Q: What surface of the target does the binder cover? The target is a phage tail assembly protein from Pseudomonadota: MNLNDNNDPGVIDVTPKPSSAPNNAAGEVTLDTPVQRGSQTITKVVVRKPRSGELRGTSLSALMQMDVIALTMVLPRVTVPTLTKPEIEALEPSDLAQLGAEMVNFLLPSADRIPASQST

The starting binder is a nanobody: QLQLVESGGGLVQPGGSLRLSCAASGFTLSDYEMAWVRQPHGKGLEYIATISDDGDTAWYSDSVKGRFTISRDNAKNTLYLQMNSLKPEDTAMYYCARLSVDDDDDLTLYKGQGTQVTVSS

Predicted complex (target, then binder):
């Protein structure tokens, strides 16, 4: 017995993307307290979409709740330029929260994509 | 054998343009975030541009933003840097670099031998 039970596919736009951010690139964060690297100062960091393998060592639940330990583990893998764990740990809490929010925002669209005939 | 081979450097006048290329072999470029770093003579390395593994996300240092463009062609296993409006301060050895982060480790950077860019009248 095959019934088509498409309730809400959860996909409205083909690309629900930040295609036209006015002043910032998608995922870009301007740090309130810049990161220092020797004589170089990093004031802006871009958070990119993580792959599932880059989430290893923590859980989606912890990341979605913006758990500080989980963010510290994953953000070095998904920041452009790559920020090290000591640099992440030295961030002001507001900067950490901004980076975490950008990362979490990328997780939702991938988790919502499923084939129409999938049954649970 | 992992290799990164930079090319396209040379002598150019102020205001000129160059395009650097980096041929990667021994690994799949599309699995890694890539960067261009430079080292002026007698100074430390400076990150100038980085690009995500799929090419959709780029970052630029303030010193080059608006003048330089990083790009990648994953099908050719090649990284590029378009450098416009070159200044004498851009004179440096330019390195293509592969970035990776292990589970519990810091950033690992593997760079090639570099290509010299000299901006001089």
């Amino acid at each position: 017995m095959n019934l088509n039970d498409n309730n809400d596919p959860g996909v409205i736009d083909v690309t629900p993307k930040p295609s036209s951010a006015p002043n910032n690139a998608a995922g870009e964060v301007t740090l309130d307290t810049p990161v220092q690297r020797g004589s170089q100062t990093i004031t802006k960091v871009v958070v990119r979409k993580p792959r599932s393998g880059e989430l290893r060592g923590t859980s989606l639940s912890a990341l979605m709740q913006m758990d500080v330990i989980a963010l510290t583990m994953v953000l070095p893998r998904v920041t452009v330029p790559t920020l090290t764990k000591p640099e992440i740990e030295a961030l002001e809490p507001s900067d950490l929260a901004q980076l975490g929010a950008e990362m979490v925002n990328f997780l939702l669209p991938s988790a919502d994509r499923i084939p129409a005939s999938q049954s649970t | 054998q992992l290799q990164l081979v930079e090319s396209g450097g040379g002598l150019v006048q102020p205001g000129g343009s160059l395009r650097l290329s980096c041929a990667a072999s021994g690994f799949t470029l599309s699995d890694y975030e890539m960067a261009w770093v430079r080292q002026p003579h007698g100074k430390g390395l400076e990150y100038i541009a980085t690009i995500s593994d799929d090419g959709d996300t780029a970052w630029y240092s303030d010193s080059v933003k608006g003048r330089f463009t990083i790009s990648r062609d994953n099908a050719k296993n090649t990284l590029y840097l378009q450098m416009n409006s070159l200044k004498p301060e851009d004179t440096a050895m330019y390195y293509c670099a592969r970035l990776s982060v292990d589970d519990d480790d810091d950033l690992t950077l593997y760079k090639g031998q570099g290509t010299q860019v000299t901006v001089s009248s």

A: It covers a loop and neighboring strands, where nonpolar patches are bordered by charges. Every structure and outcome here is a prediction, with nothing measured. Numbering is sequential, not by antibody convention.

Q: What do the binder changes E33R in CDR1 and D102E in CDR3 do together?

A: Their predicted effect is negative. E33 hydrogen-bonds to target T82, D102 has no steady partner, and the new design cannot be placed reliably. Losing that bond may matter, but the two changes are not separated.

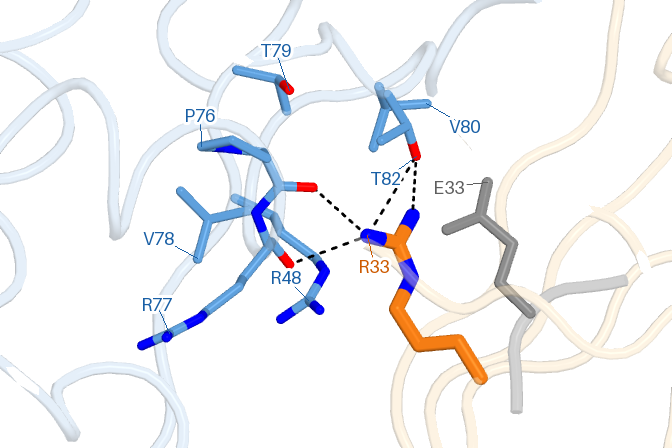
E33R, old side chain gray and new orange, with target residues including R48, R77 and T82 in blue. Dashes in these pictures mark polar contacts in a single prediction; only those that persist from model to model count as bonds in the text.

Q: What about D103W with D106I, in CDR3?

A: This pair also has a negative predicted effect. D103 only grazes target R56 and D106 makes no lasting contact, yet no dependable pose emerges. The contacts do not explain why.

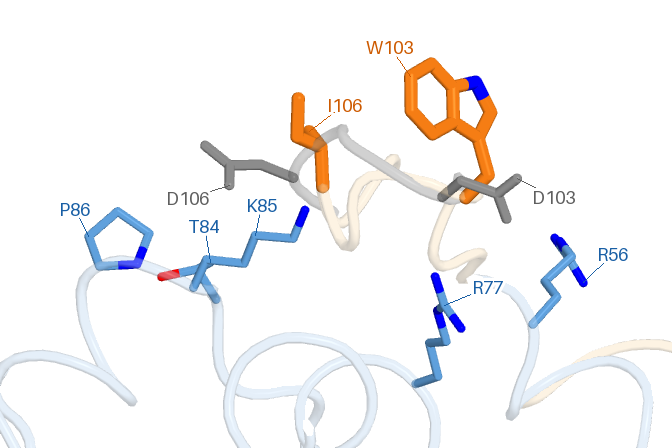
D103W and D106I overlaid on the earlier pose, with target R56, R77 and K85.

Q: And S100D, in the same loop?

A: The predicted effect is positive, making this the working design. Neither serine nor aspartate steadily touches the target, so any benefit is presumably indirect.

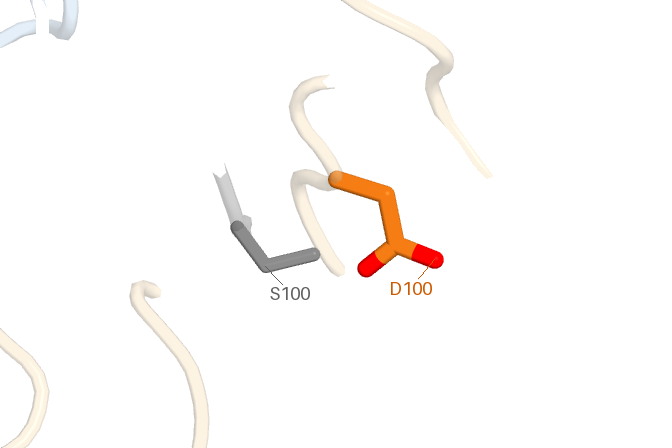
S100D, with no target residue near enough to draw.

Q: How does T57D in CDR2 fare?

A: It has a strongly negative predicted effect. T57 rests against target V46, R48 and V80, while aspartate leaves the placement uncertain. A charge probably suits those valines poorly, despite the nearby arginine.

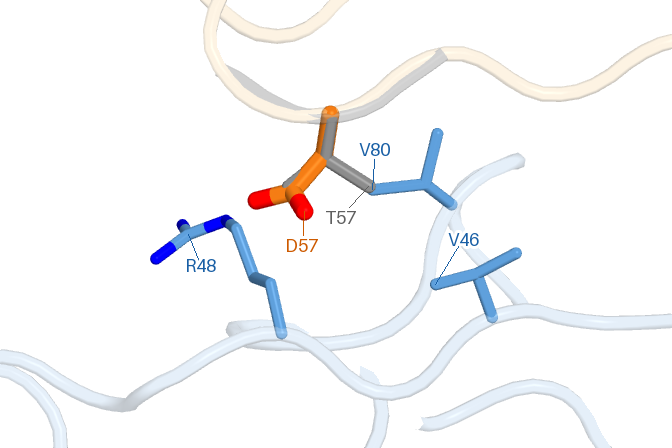
T57D overlaid on the earlier pose, with target V46, R48 and V80.

Q: What does D105Q do in CDR3?

A: Its predicted effect is positive, and it joins S100D in the working design. Aspartate lies against target K85; glutamine reaches P86 as well. The longer, neutral side chain may fit this helix better.

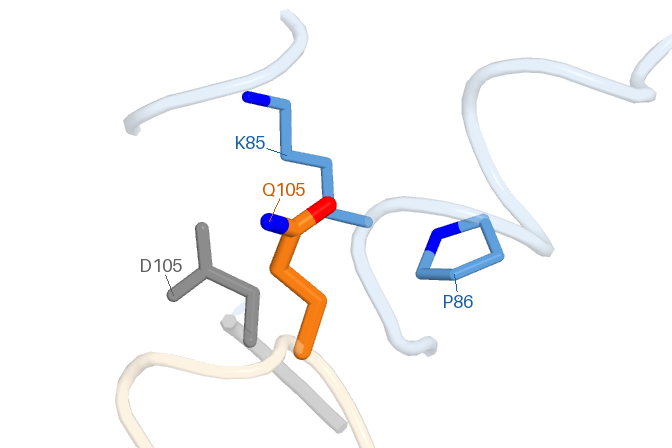
D105Q beside target K85 and P86.

Q: And V101I, earlier in that loop?

A: The effect is predicted to be negative, so valine stays. Isoleucine keeps valine's contact with target T82 and adds T84, but binder Q105 loses target K85. That loss may outweigh the gain.

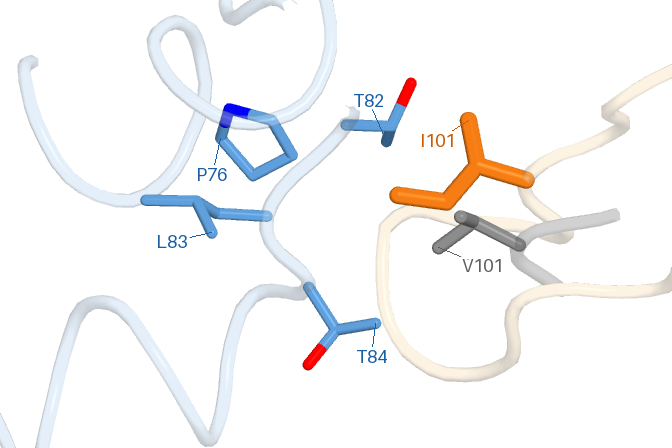
V101I with target P76, T82, L83 and T84.

Q: What happens with D104S, also in CDR3?

A: Here the predicted effect is negative. D104 has no steady partner in the working design, and serine only brushes target K85. The binder shifts and its Q105 loses contact with that lysine, suggesting that aspartate helps position the loop.

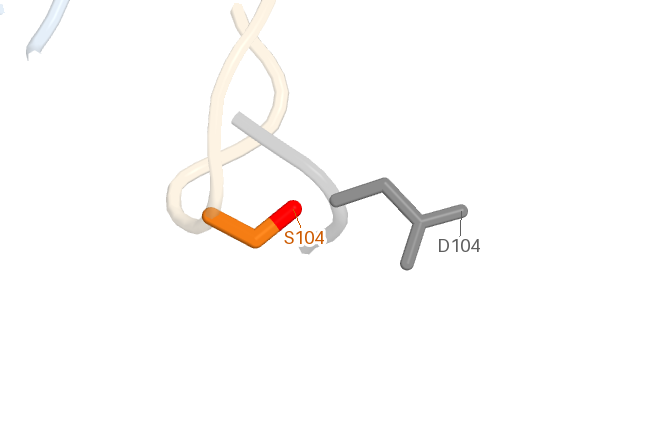
D104S, with the old binder overlaid on the new pose and no target residue near enough to draw.

Q: What about V101S?

A: The predicted effect is strongly negative. Valine sits against target T82, whereas the serine design has no trustworthy pose. A small polar group probably cannot replace that packing.

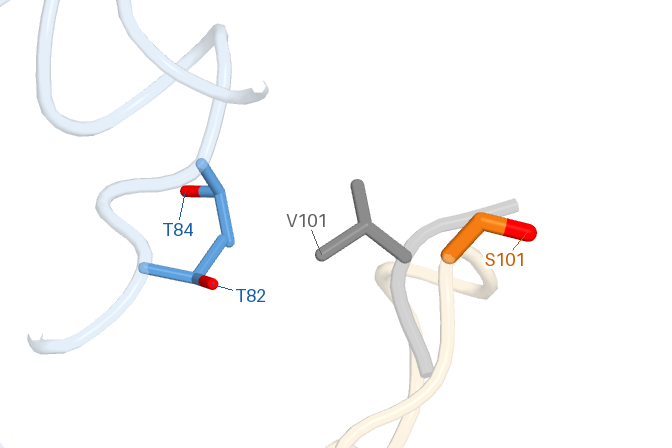
V101S overlaid on the earlier pose, with target T82 and T84.

Q: How does T50V, at the start of CDR2, do together with V101I?

A: The pair has a large positive predicted effect, and both enter the working design. T50 touches target P81, while valine touches V80 too; I101 again adds target T84 to T82. Replacing a hydroxyl with a methyl plausibly suits the nonpolar valine and proline. Since V101I alone is unfavorable on the same background, T50V makes the difference, though whether it needs the isoleucine is unknown.

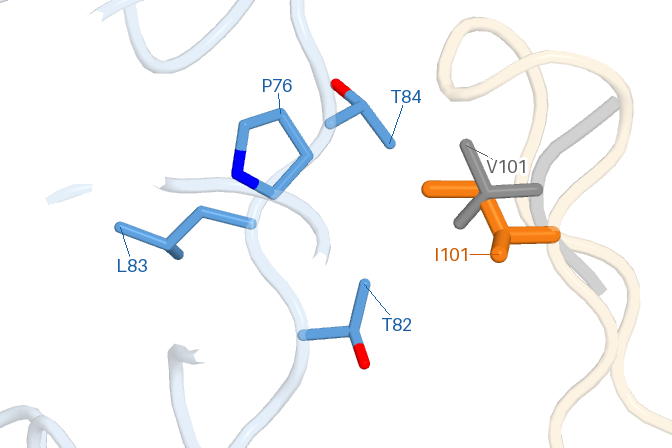
V101I in the paired design, with target P76, T82, L83 and T84.

Q: What follows from T57H with the CDR3 change L107G?

A: A strongly negative effect is predicted. T57 fits against target V46, R48 and V80, and L107 skims R37 and T84; with both replaced, no clear placement emerges. Histidine may crowd its site or glycine may loosen the loop, but neither is isolated.

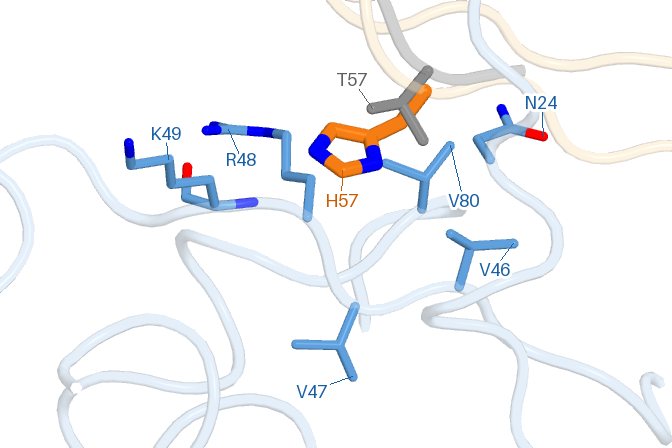
T57H overlaid on the earlier pose, with target residues including V46, R48 and V80.

Q: And E33Y?

A: Its predicted effect is sharply negative. In the working design, E33 hydrogen-bonds to both the backbone and side chain of target T82. The tyrosine design lacks a reliable pose, perhaps because a bulky ring cannot reproduce the carboxylate's bonds.

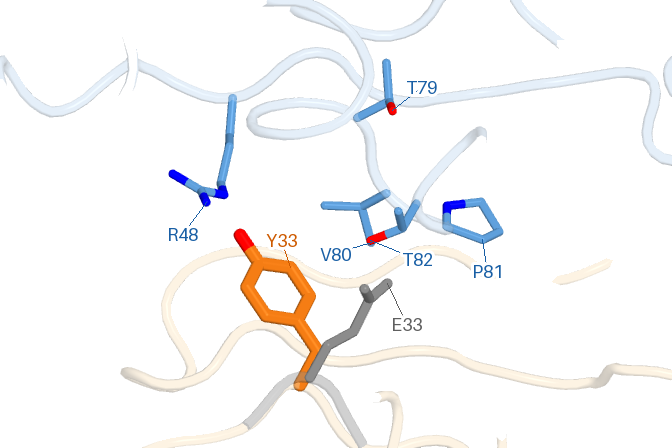
E33Y overlaid on the earlier pose, with target residues including R48, P81 and T82.

Q: What about A58K in CDR2 combined with D104S?

A: Together they have a large negative predicted effect. A58 hydrogen-bonds through its backbone to target N24, while lysine merely grazes V46. In the current working design, D104 touches target P76, forms a salt bridge with R77 and shares a backbone hydrogen bond with K85; serine holds none of these. The binder shifts, and its Q105 leaves target P86. Either change could contribute.

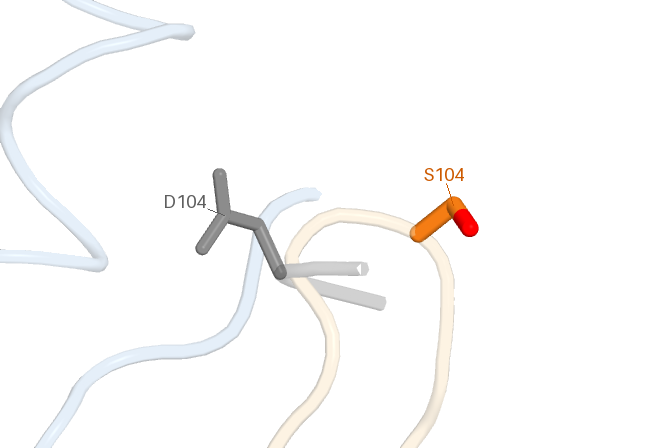
D104S in the paired design, with the old binder overlaid on the new pose and no target residue within drawing range.

Q: How does I101L compare?

A: The predicted effect is about neutral, so isoleucine stays. Leucine retains target T82 and T84 and adds P76, while binder L107 gains contact with target T82. Extra contacts do not necessarily improve a design.

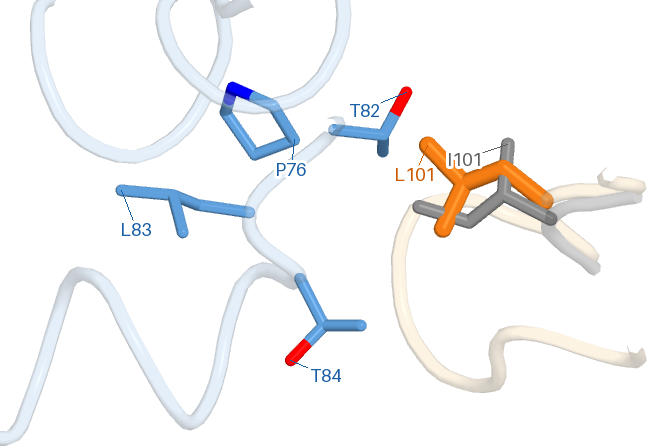
I101L with target P76, T82, L83 and T84.

Q: What does E33R do by itself?

A: Alone, it has a strongly negative predicted effect. Glutamate's bonds to target T82 give way to an uncertain pose. Arginine's side chain cannot accept hydrogen bonds as glutamate's does, and nearby target arginines may repel it.

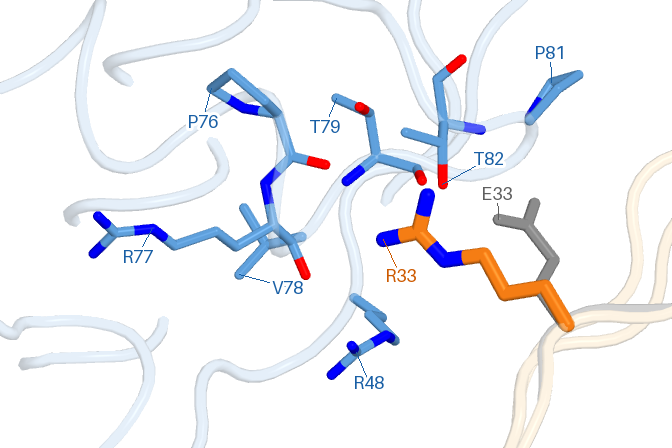
E33R overlaid on the earlier pose, with target residues including R48, R77 and T82.

Q: And V50L?

A: The predicted effect is negative by a wide margin. Valine nestles against target V80 and P81, but the leucine design cannot be placed with confidence. Both are nonpolar, so size and branching probably matter here.

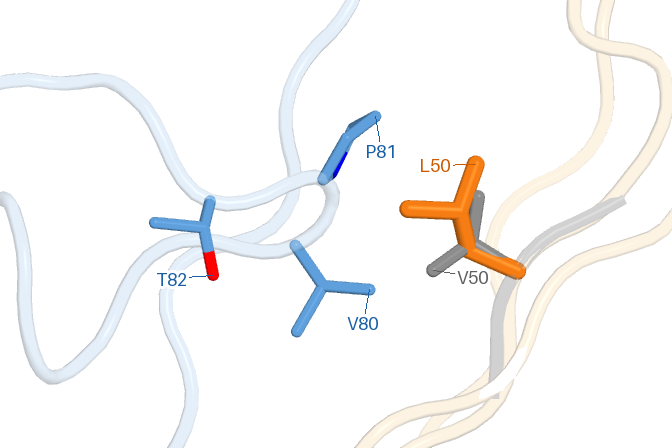
V50L overlaid on the earlier pose, with target V80, P81 and T82.

Q: Which design is best overall?

A: The one carrying T50V, S100D, V101I and D105Q: QLQLVESGGGLVQPGGSLRLSCAASGFTLSDYEMAWVRQPHGKGLEYIAVISDDGDTAWYSDSVKGRFTISRDNAKNTLYLQMNSLKPEDTAMYYCARLDIDDDQDLTLYKGQGTQVTVSS

Against the start, the predicted effect is strongly positive, although confidence in the modelled interface is only moderate.

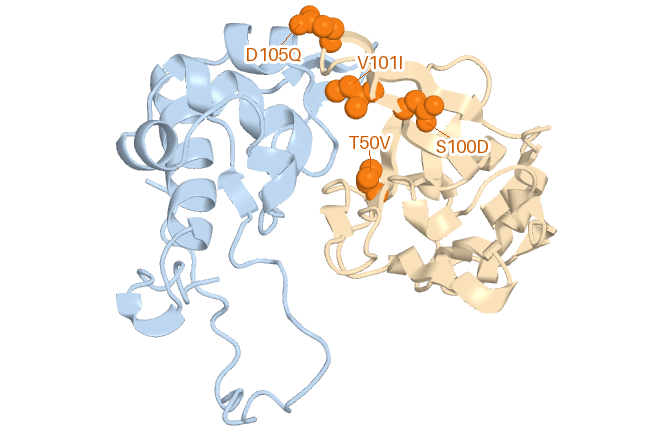
The final complex, target pale blue and binder pale orange, with changed side chains as orange spheres.

Q: What does this target want from a binder?

A: The predictions favor a close fit around target V80, P81 and T82. On the binder, that means glutamate at 33 for hydrogen bonds, compact valine at 50, threonine at 57 and, alongside V50, isoleucine or leucine at 101. They also favor aspartate at 100 and 104, the latter pairing with target R77, and glutamine at 105 against target K85 and P86.

Other modelled contacts remain untested by changes: binder W59 lies against target I42, V80 and P81, binder Y47 meets target R37 and Q40, and binder D53, D62 and K65 form salt bridges with target R51, K44 and E28, respectively.

The predictions argue against arginine or tyrosine at binder position 33, leucine at 50, aspartate at 57 and serine at 101 or 104.